# Exploring a nanobody interface with a DUF4390 protein

The target was a DUF4390 domain-containing protein from Gemmatimonadota: MRLAVLLGALLAGRLGGQERPALRVDLGGTDPPEALVSVRDLLSEQRFLQALESGFPLYVEYQVTLRRTGSWRDRTVGQPVVWEYVVLLDPVRERFTVETPDGTESLPDRGALRPRLAQVYRVPLDPGAPGEYYYAGEVTARTLSDQDVDETFAWLKGQSGRPGLLDRIARRVLVEVAPLPRLKLSARSAMFVWR

The starting nanobody, numbered sequentially along its chain, was: QVQLQESGGGLVQAGGSLRLSCAASGRILRGSLVGWYRQAPGKERELVATISRIGSTNYADSVRGRFTIARDNAKNTVYLQMNSLNPEDTAVYYCNANKFSPDSGGYDNYWGQGTQVTVSS

Backbone model:
């Protein structure tokens, strides 16, 4: 029966559109609406997972800006906001951690990691005045080199005489021939009116 | 205690350059977006430039190509290099550090006292 082959191709075609990372910025239901920010399919970029498995951290940084439309140009309202996290794989325990400046989450496998990386973040910013607005979002993801850790994320190596997870993870050199994997995604919300 | 300390303001002729500095504790800078804002007399405070901890930058259109923001994490200092200054750049320049903590919903926001930049014709 040739029908089973056609059904398999149809399912593969529908699922294939989820193989690339994408940033979404949606409007929430609050008044004024908040930004709802998420990245889907970040680990479909296989080089990130390969680098994690080689002992190199994955850094993810979000930035959100409230923008006001104008006849000449759009303007940023207030201050942009930023947040970040670092993903590590402990190869001995085969567990992922998500590290922030304020804490650590432990996750059992990539099946738990994927929804954590796709988490929806709620970002309320105040327009402050009547007008037409939108949110602009940006996410940067990159594998961290040893230099990046030493210069910027030294807390991953431990503090106050307590060794961190990164001190115990053996790493292979990935970079002598090619740059470490990275990506940058941008998106904006629909326009809204604030009165 | 001192949270953010600006320096480097002053009087300069049109076409000249100044470099502003913002020093902060490492605790304030950890996970923070650092930026420069300016306010001219009778105007609203406006964003000039921002830089994230890993060096992602953003510039207002009015200064793009003339101003450069840079961050020295080892010295806990952020710089604004201002070139090709014109009289419309005259303002009080403020350093800002902000951190959004989405898991707790917390938002920390720190401002410096400001430094005057005056550009003469």
């Amino acid at each position: 029966m040739r029908l089973a082959v056609l059904l398999g191709a149809l399912l593969a075609g529908r699922l294939g559109g989820q193989e690339r990372p994408a940033l979404r910025v949606d409007l929430g239901g609050t008044d004024p609406p908040e930004a709802l920010v998420s990245v889907r399919d970040l680990l479909s970029e296989q080089r990130f997972l390969q680098a994690l498995e080689s002992g190199f951290p994955l850094y993810v940084e979000y930035q959100v800006t409230l923008r006001r439309t104008g006849s000449w140009r759009d303007r940023t309202v207030g201050q942009p906001v930023v947040w970040e996290y670092v993903v590590l794989l402990d190869p001995v325990r085969e567990r992922f951690t998500v590290e922030t400046p304020d804490g650590t989450e432990s996750l059992p496998d990539r099946g738990a990691l994927r929804p954590r990386l796709a988490q929806v973040y709620r970002v309320p910013l105040d327009p402050g005045a009547p007008g037409e607005y939108y949110y602009a979002g940006e996410v940067t993801a990159r594998t961290l080199s040893d230099q990046d850790v030493d210069e910027t994320f030294a807390w991953l190596k431990g503090q106050s005489g307590r060794p961190g997870l990164l001190d115990r993870i053996a790493r292979r050199v990935l970079v002598e021939v090619a740059p470490l994997p990275r990506l940058k995604l941008s998106a904006r919300s629909a326009m809204f009116v604030w009165r | 205690q001192v949270q953010l300390q600006e320096s480097g303001g002053g009087l300069v002729q049109a076409g000249g350059s100044l470099r502003l500095s913002c020093a902060a504790s490492g605790r304030i800078l950890r996970g923070s977006l650092v930026g420069w804002y300016r306010q001219a007399p009778g105007k609203e405070r406006e964003l000039v430039a921002t830089i994230s901890r890993i060096g992602s930058t953003n510039y207002a259109d009015s200064v793009r190509g003339r101003f450069t923001i840079a961050r020295d994490n080892a010295k806990n200092t952020v710089y604004l290099q201002m070139n090709s200054l014109n009289p419309e750049d005259t303002a009080v320049y403020y350093c800002n550090a902000n951190k959004f903590s989405p898991d707790s919903g917390g938002y920390d926001n720190y401002w410096g006292q400001g430094t005057q930049v005056t550009v003469s014709s």

Nothing here was measured: the structures were computed, and each effect on binding was judged from how a structure prediction model scored the interface.

## Trial 1: L33→T, I54→E, N98→M

We begin with L33→T, I54→E and N98→M, which were far inferior to the start by the score. Binder L33 had rested on target P80 and V82, I54 on target Y59, R142 and F153, and N98 had hydrogen-bonded to the target's P80 backbone. The variant could not be placed reliably. Making two hydrophobic contacts polar was a plausible cause. The start remained the working design.

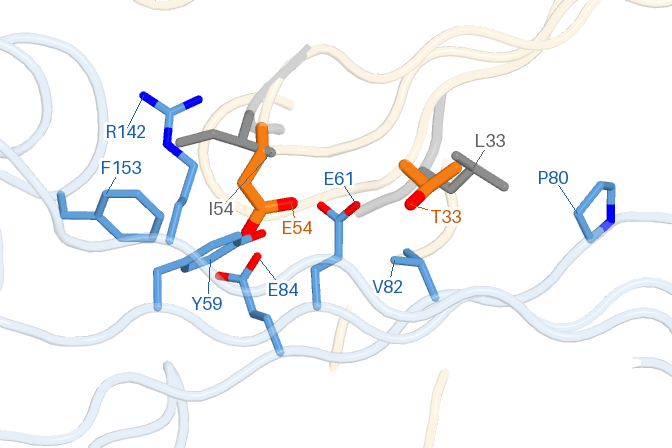
I54→E and L33→T, with the variant laid onto the earlier pose, showing old side chains in gray, new ones in orange, and target residues including Y59, P80 and V82 in blue. Throughout, dashed lines are the polar contacts of just the one model drawn; a bond that most other predictions lack is treated as absent in the text.

## Trial 2: R30→F, I54→K, N98→Y

Together, R30→F, I54→K and N98→Y were expected to hurt. Binder F30 kept the contact with target W155 and added E84, T100 and P101, while position 54 traded its packing for a salt bridge to target E61. But binder Y98 found no steady partner, the pose shifted, and binder L33 and Y37 came away from target Q79, P80 and V82. The gains apparently did not cover the losses.

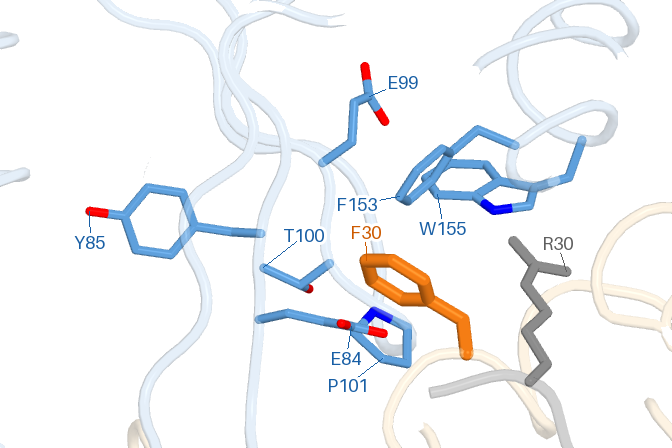
R30→F beside target E84, T100, P101 and W155.

## Trial 3: R30→F, K99→R, F100→M

By the score, R30→F with K99→R and F100→M was inferior. Binder M100 kept phenylalanine's contacts with target V81, W83 and V123, and position 99 stayed marginal. Binder position 30, however, exchanged target W155 for P101, and binder L47 and R53 lost contacts, so the cost may have arisen outside CDR3.

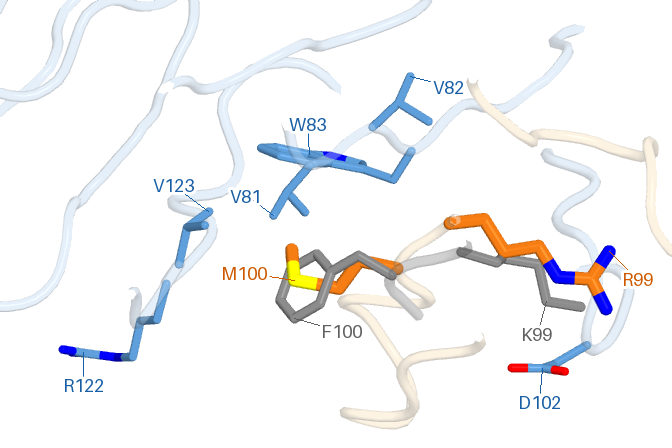
F100→M and K99→R near target V81, V82, W83 and V123.

## Trial 4: S32→N, S52→T, S101→Y

The combination of S32→N, S52→T and S101→Y was superior by the score. Binder T52 kept serine's hydrogen bond to target E61 and also packed against that residue, as threonine's extra methyl group allows. Binder Y101 gave up a hydrogen bond to lie against target P101 and D102, while binder N32 had no steady contact.

Added packing probably outweighed a few lost contacts, although no single swap could take the credit. All three entered the working design.

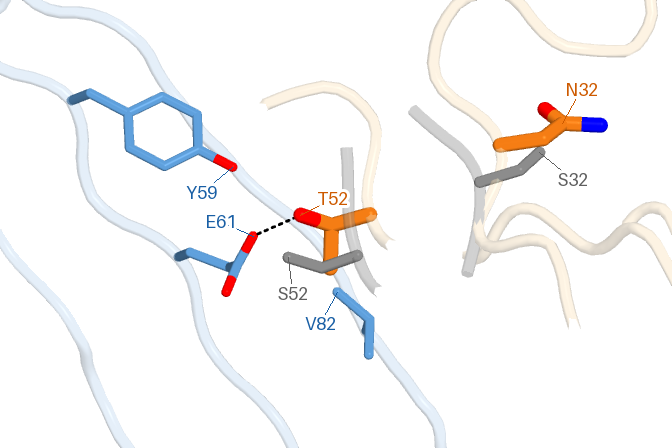
S52→T and S32→N with target Y59, E61 and V82.

## Trial 5: I54→R, F100→R, D103→E

Next came I54→R, F100→R and D103→E, which were expected to hurt badly. Binder I54 had touched target Y59, F100 had covered target V81, W83 and V123, and D103 had hydrogen-bonded to target D102 and Q119. No trustworthy pose emerged, but putting a charged arginine against that hydrophobic patch was one likely problem.

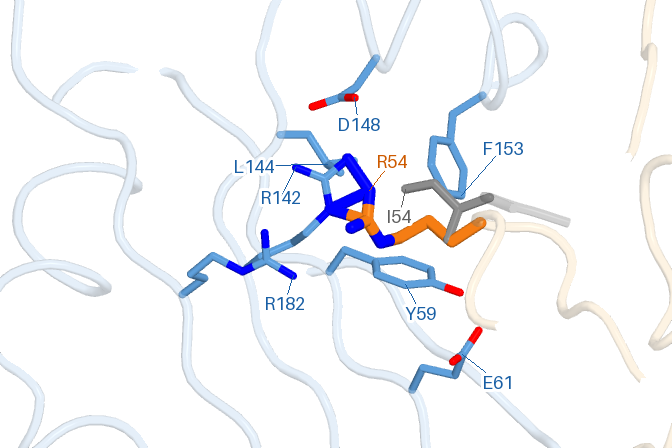
I54→R near target Y59, E61 and R142.

## Trial 6: T52→I, R53→Q, D103→T

With T52→I, R53→Q and D103→T, the design was inferior by the score. Binder I52 packed against target E61 and V82 but had no hydroxyl for the hydrogen bond, and Q53 lost arginine's salt bridge to target E84. Binder T103 kept hydrogen bonding to target D102 without the charge repulsion, but lost target Q119. The pose shifted, perhaps because several polar anchors went at once.

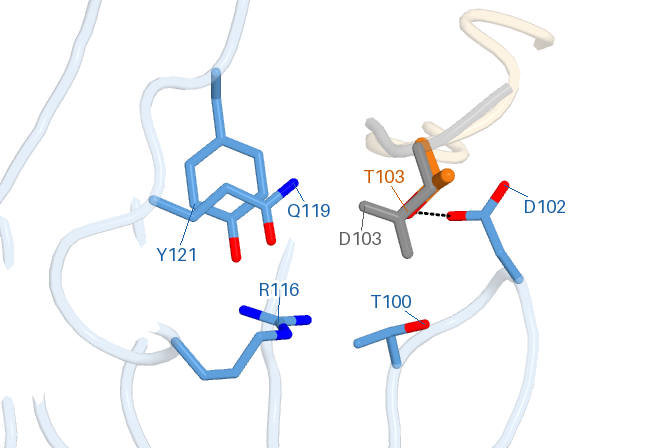
D103→T beside target D102 and Q119.

## Trial 7: R53→A, I54→F, Y107→T

Swapping in R53→A, I54→F and Y107→T left the score about level. In a shifted pose, binder F54 reached target Y59, E61, T140 and R142, where isoleucine had reached only Y59. Meanwhile, binder A53 lost the salt bridge to target E84, and T107 gave up a faint contact with target Q79. Gains and losses may have cancelled, and none of the swaps was kept.

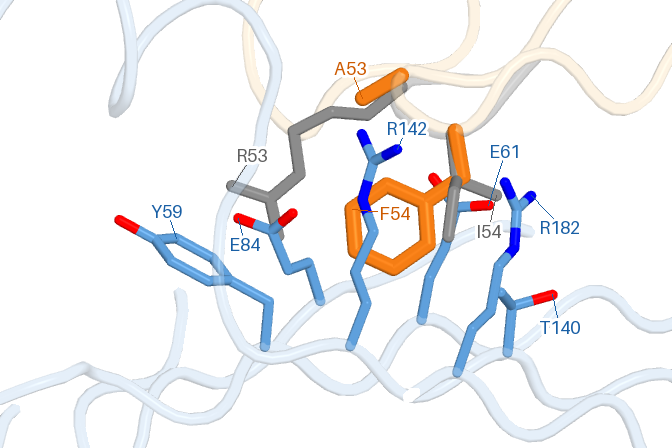
I54→F and R53→A near target Y59, E61, E84 and R142, with the old binder laid onto the new pose.

## Trial 8: Y101→I, P102→G, S104→Y

The CDR3 swaps Y101→I, P102→G and S104→Y were far inferior by the score. Binder Y101 and S104 had held the target loop around D102, while binder P102 sat against target W83, P101 and Y121. The variant's placement was uncertain. Glycine removes both proline's packing surface and its rigidity, which could have loosened the loop.

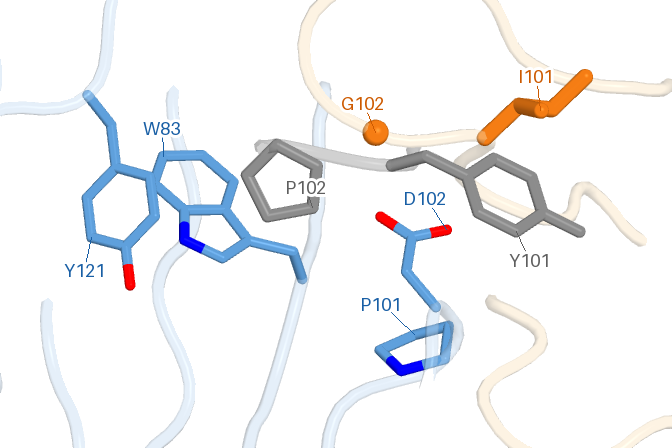
P102→G and Y101→I with target W83, P101, D102 and Y121.

## Trial 9: R53→A, I54→F, S56→R

Combining R53→A and I54→F with S56→R was expected to hurt. Binder A53 again lost the bridge to target E84. Yet binder F54 spread from target Y59 to R142, L144, D148 and F153, and binder R56, replacing a barely engaged serine, formed salt bridges with target E61 and E138. The contacts did not explain this result.

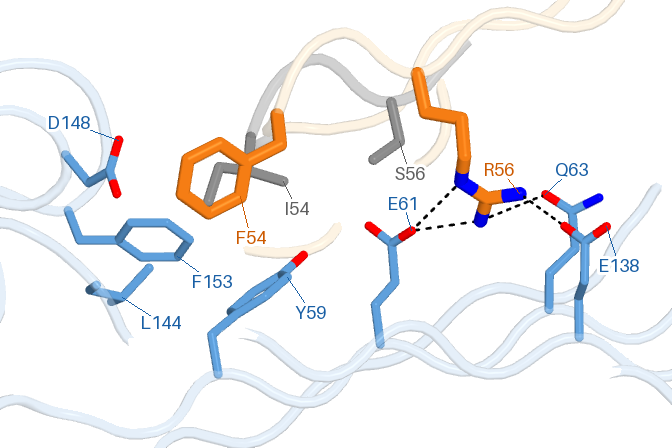
I54→F and S56→R among target Y59, E61, E138 and F153.

## Trial 10: L33→N, P102→Y, D103→E

The variant carrying L33→N, P102→Y and D103→E was far inferior by the score. Binder Y102 touched more of the target than proline had, but lost target Y121, and the pose moved. Binder E103 lost aspartate's hydrogen bonds to target D102 and Q119, N33 left target P80, and T52 lost its bond to target E61. The larger CDR3 side chains may have pushed the interface out of register.

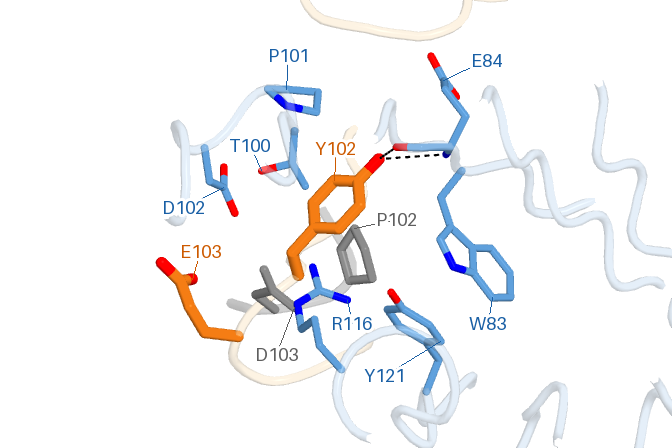
P102→Y and D103→E near target W83, E84, D102 and Y121.

## Trial 11: G31→M, N98→L, Y107→I

G31→M, N98→L and Y107→I were expected to hurt severely. Notice how little these binder positions had touched: G31 had no steady partner, and N98 and Y107 only brushed the target around Q79. With no dependable pose for the variant, contacts offered little explanation. An effect on loop shape was possible.

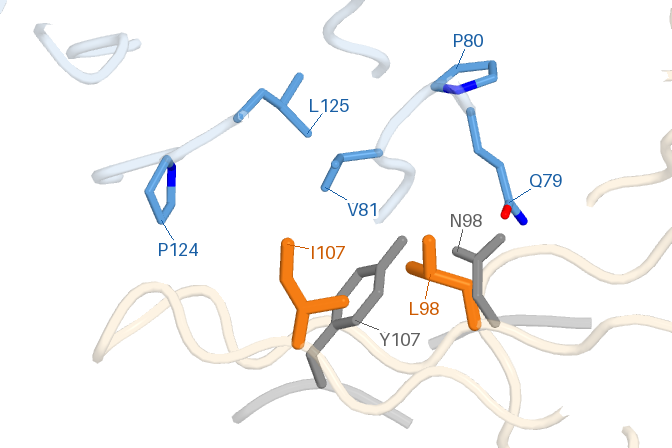
N98→L and Y107→I near target Q79, P80 and V81.

## Trial 12: L33→F, R53→K, S56→D

Little change was expected from L33→F, R53→K and S56→D. Binder F33 covered target P80 and V82 as leucine had, and K53 preserved the salt bridge to target E84, so similar chemistry seemed to be tolerated. Binder D56 gained bridges to target R142 and R182, while T52 lost its hydrogen bond to target E61. The working design stayed as it was.

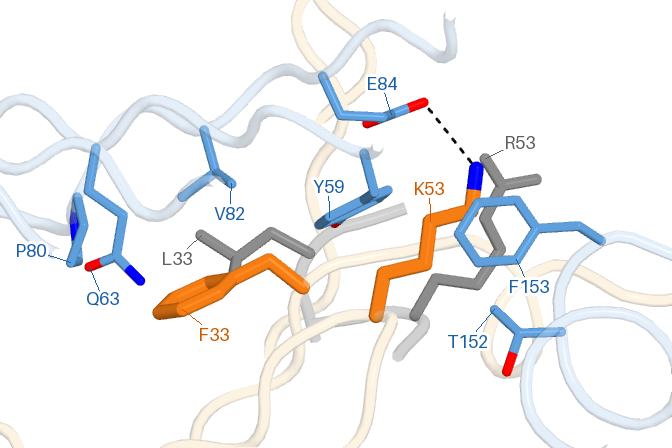
R53→K and L33→F with target P80, V82, E84 and F153.

## Trial 13: T52→G, R53→D, S104→K

By the score, T52→G, R53→D and S104→K were far inferior. Binder G52 had no side chain to hold target E61, and K104 lost serine's hydrogen bonds to target D102. Binder D53 put a negative charge beside target E84, presumably turning an attraction into a repulsion.

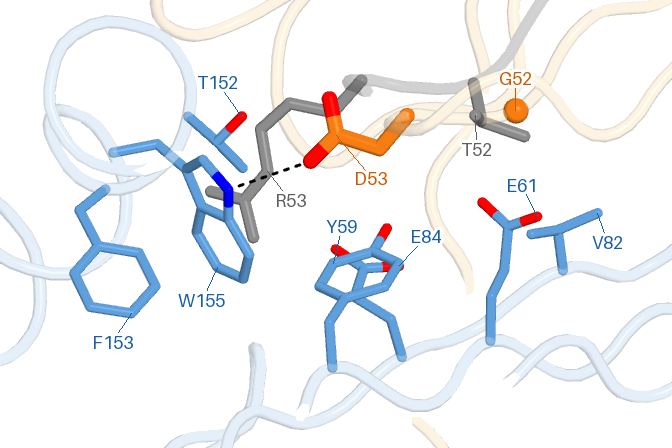
R53→D and T52→G beside target E61 and E84.

## Trial 14: I54→F, F100→Y, Y107→T

I54→F, F100→Y and Y107→T were expected to help, and all three joined the working design. The pose shifted, and binder F54 extended from target Y59 across E61, T140 and R142, a strand surface that plausibly suited a broad, flat ring. Binder Y100 kept target V81 and W83 but lost V123, and binder T107 made no steady contact.

Compare this with trial 7, which shared two of the swaps and came out level. The difference lay in keeping binder R53, adding Y100, or both.

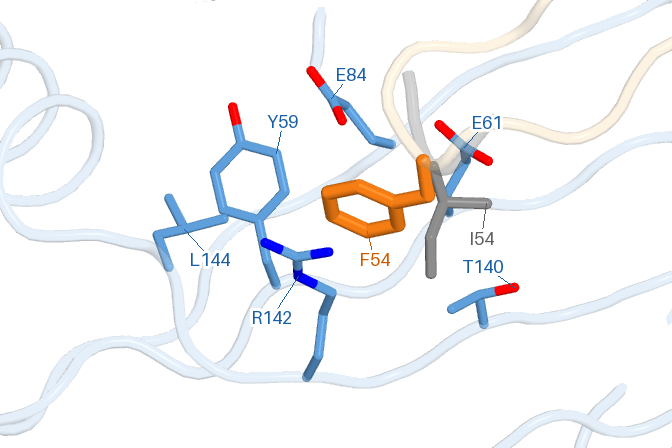
I54→F with target Y59, E61, T140 and R142, the old binder laid onto the new pose.

## Trial 15: R53→T, S56→N, N58→F

Against the new working design, R53→T, S56→N and N58→F were inferior by the score. Each swap removed a polar link: binder position 53 to target E84, 56 to target E138, and 58 to target Q63. Binder F58 added packing against target T76, apparently too little to compensate.

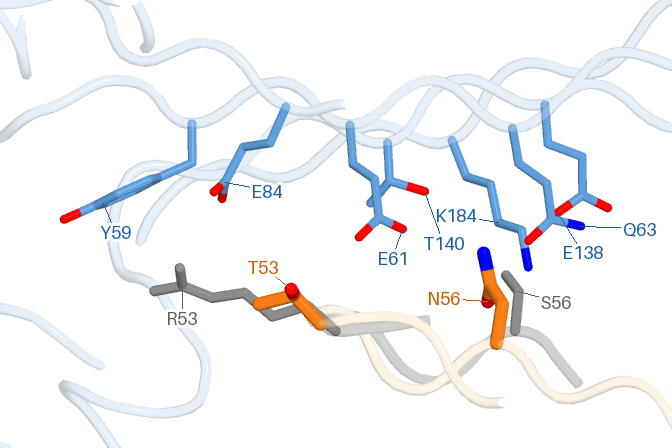
R53→T and S56→N near target E61, Q63, E84 and E138.

## Trial 16: R53→A, S56→R, K99→R

The score hardly moved with R53→A, S56→R and K99→R, and they were not kept. Binder A53 lost the salt bridge to target E84, while R56 turned a hydrogen bond with target E138 into a salt bridge. Binder R99 touched target P101 as lysine had. So the E84 bridge was dispensable here, perhaps because the new one offset it.

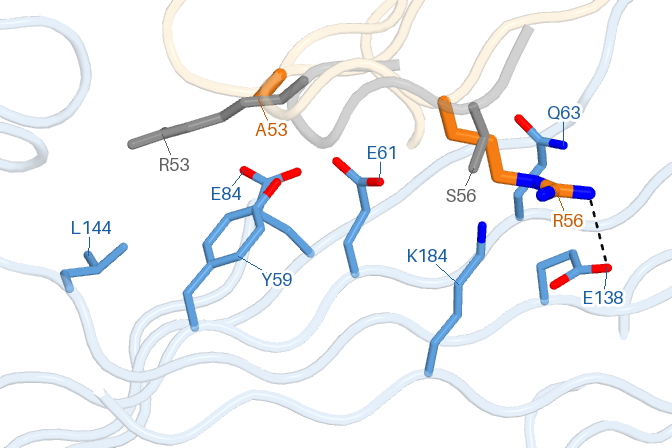
S56→R and R53→A among target Q63, E84, E138 and K184.

## Trial 17: L29→S, S56→R, K99→R

L29→S, S56→R and K99→R were expected neither to help nor to hurt. Binder S29 only grazed the target, and R99 stayed on target P101. Binder R56 again bridged to target E138, but binder R53 and F54 lost their backbone hydrogen bonds to target E61. It looked like an even trade, and the working design stood.

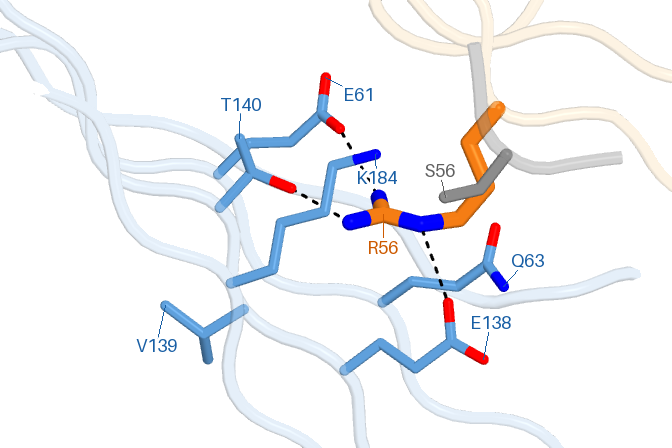
S56→R beside target Q63, E138 and T140.

## What this target wanted from a binder

The best design overall came from trial 14 and carried S32→N, S52→T, I54→F, F100→Y, S101→Y and Y107→T. It was superior to the start by the score, and its interface was predicted with confidence.

Its sequence was: QVQLQESGGGLVQAGGSLRLSCAASGRILRGNLVGWYRQAPGKERELVATITRFGSTNYADSVRGRFTIARDNAKNTVYLQMNSLNPEDTAVYYCNANKYYPDSGGTDNYWGQGTQVTVSS

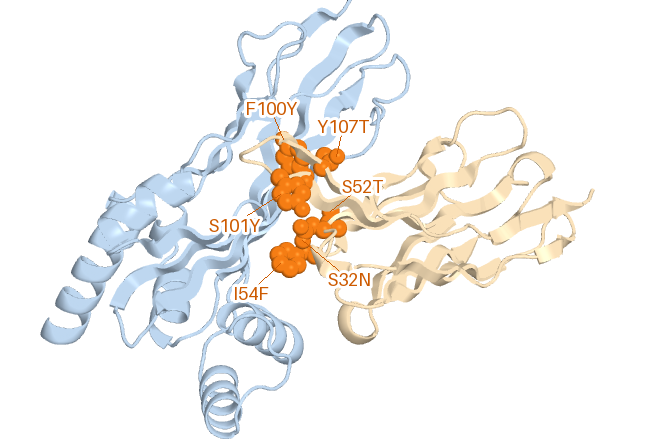
The whole final complex, with the target pale blue, the binder pale orange and the side chains that differ from the start as orange spheres.

So what should we take away? The swaps always came in groups, so each preference is an inference.

In CDR2, the predictions favored a small hydroxyl side chain at binder 52 for target E61, and, in the right combination, phenylalanine at 54 across target Y59, T140 and R142. A positive residue at binder 53 suited target E84 without being essential. Polar residues at binder 56 and 58 reached target E138 and Q63.

In the middle, they favored a hydrophobic residue at binder 33 over target P80 and V82, and an aromatic ring at binder 100 on target V81 and W83. Binder Y37, N96 and N98 hydrogen-bonded to target Q79.

Further along CDR3, they favored binder Y101 and P102 packed around target P101, followed by short polar residues at binder 103 and 104 to bond with target D102.

The predictions went against combinations that put a charge at binder 54 or 100, an acid at 53, a polar residue at 33 or a bulky hydrophobe at 98, or that replaced the proline at 102. Extra salt bridges were not enough to improve a design. Both advances added packing while keeping the hydrophobic center and the main polar anchors.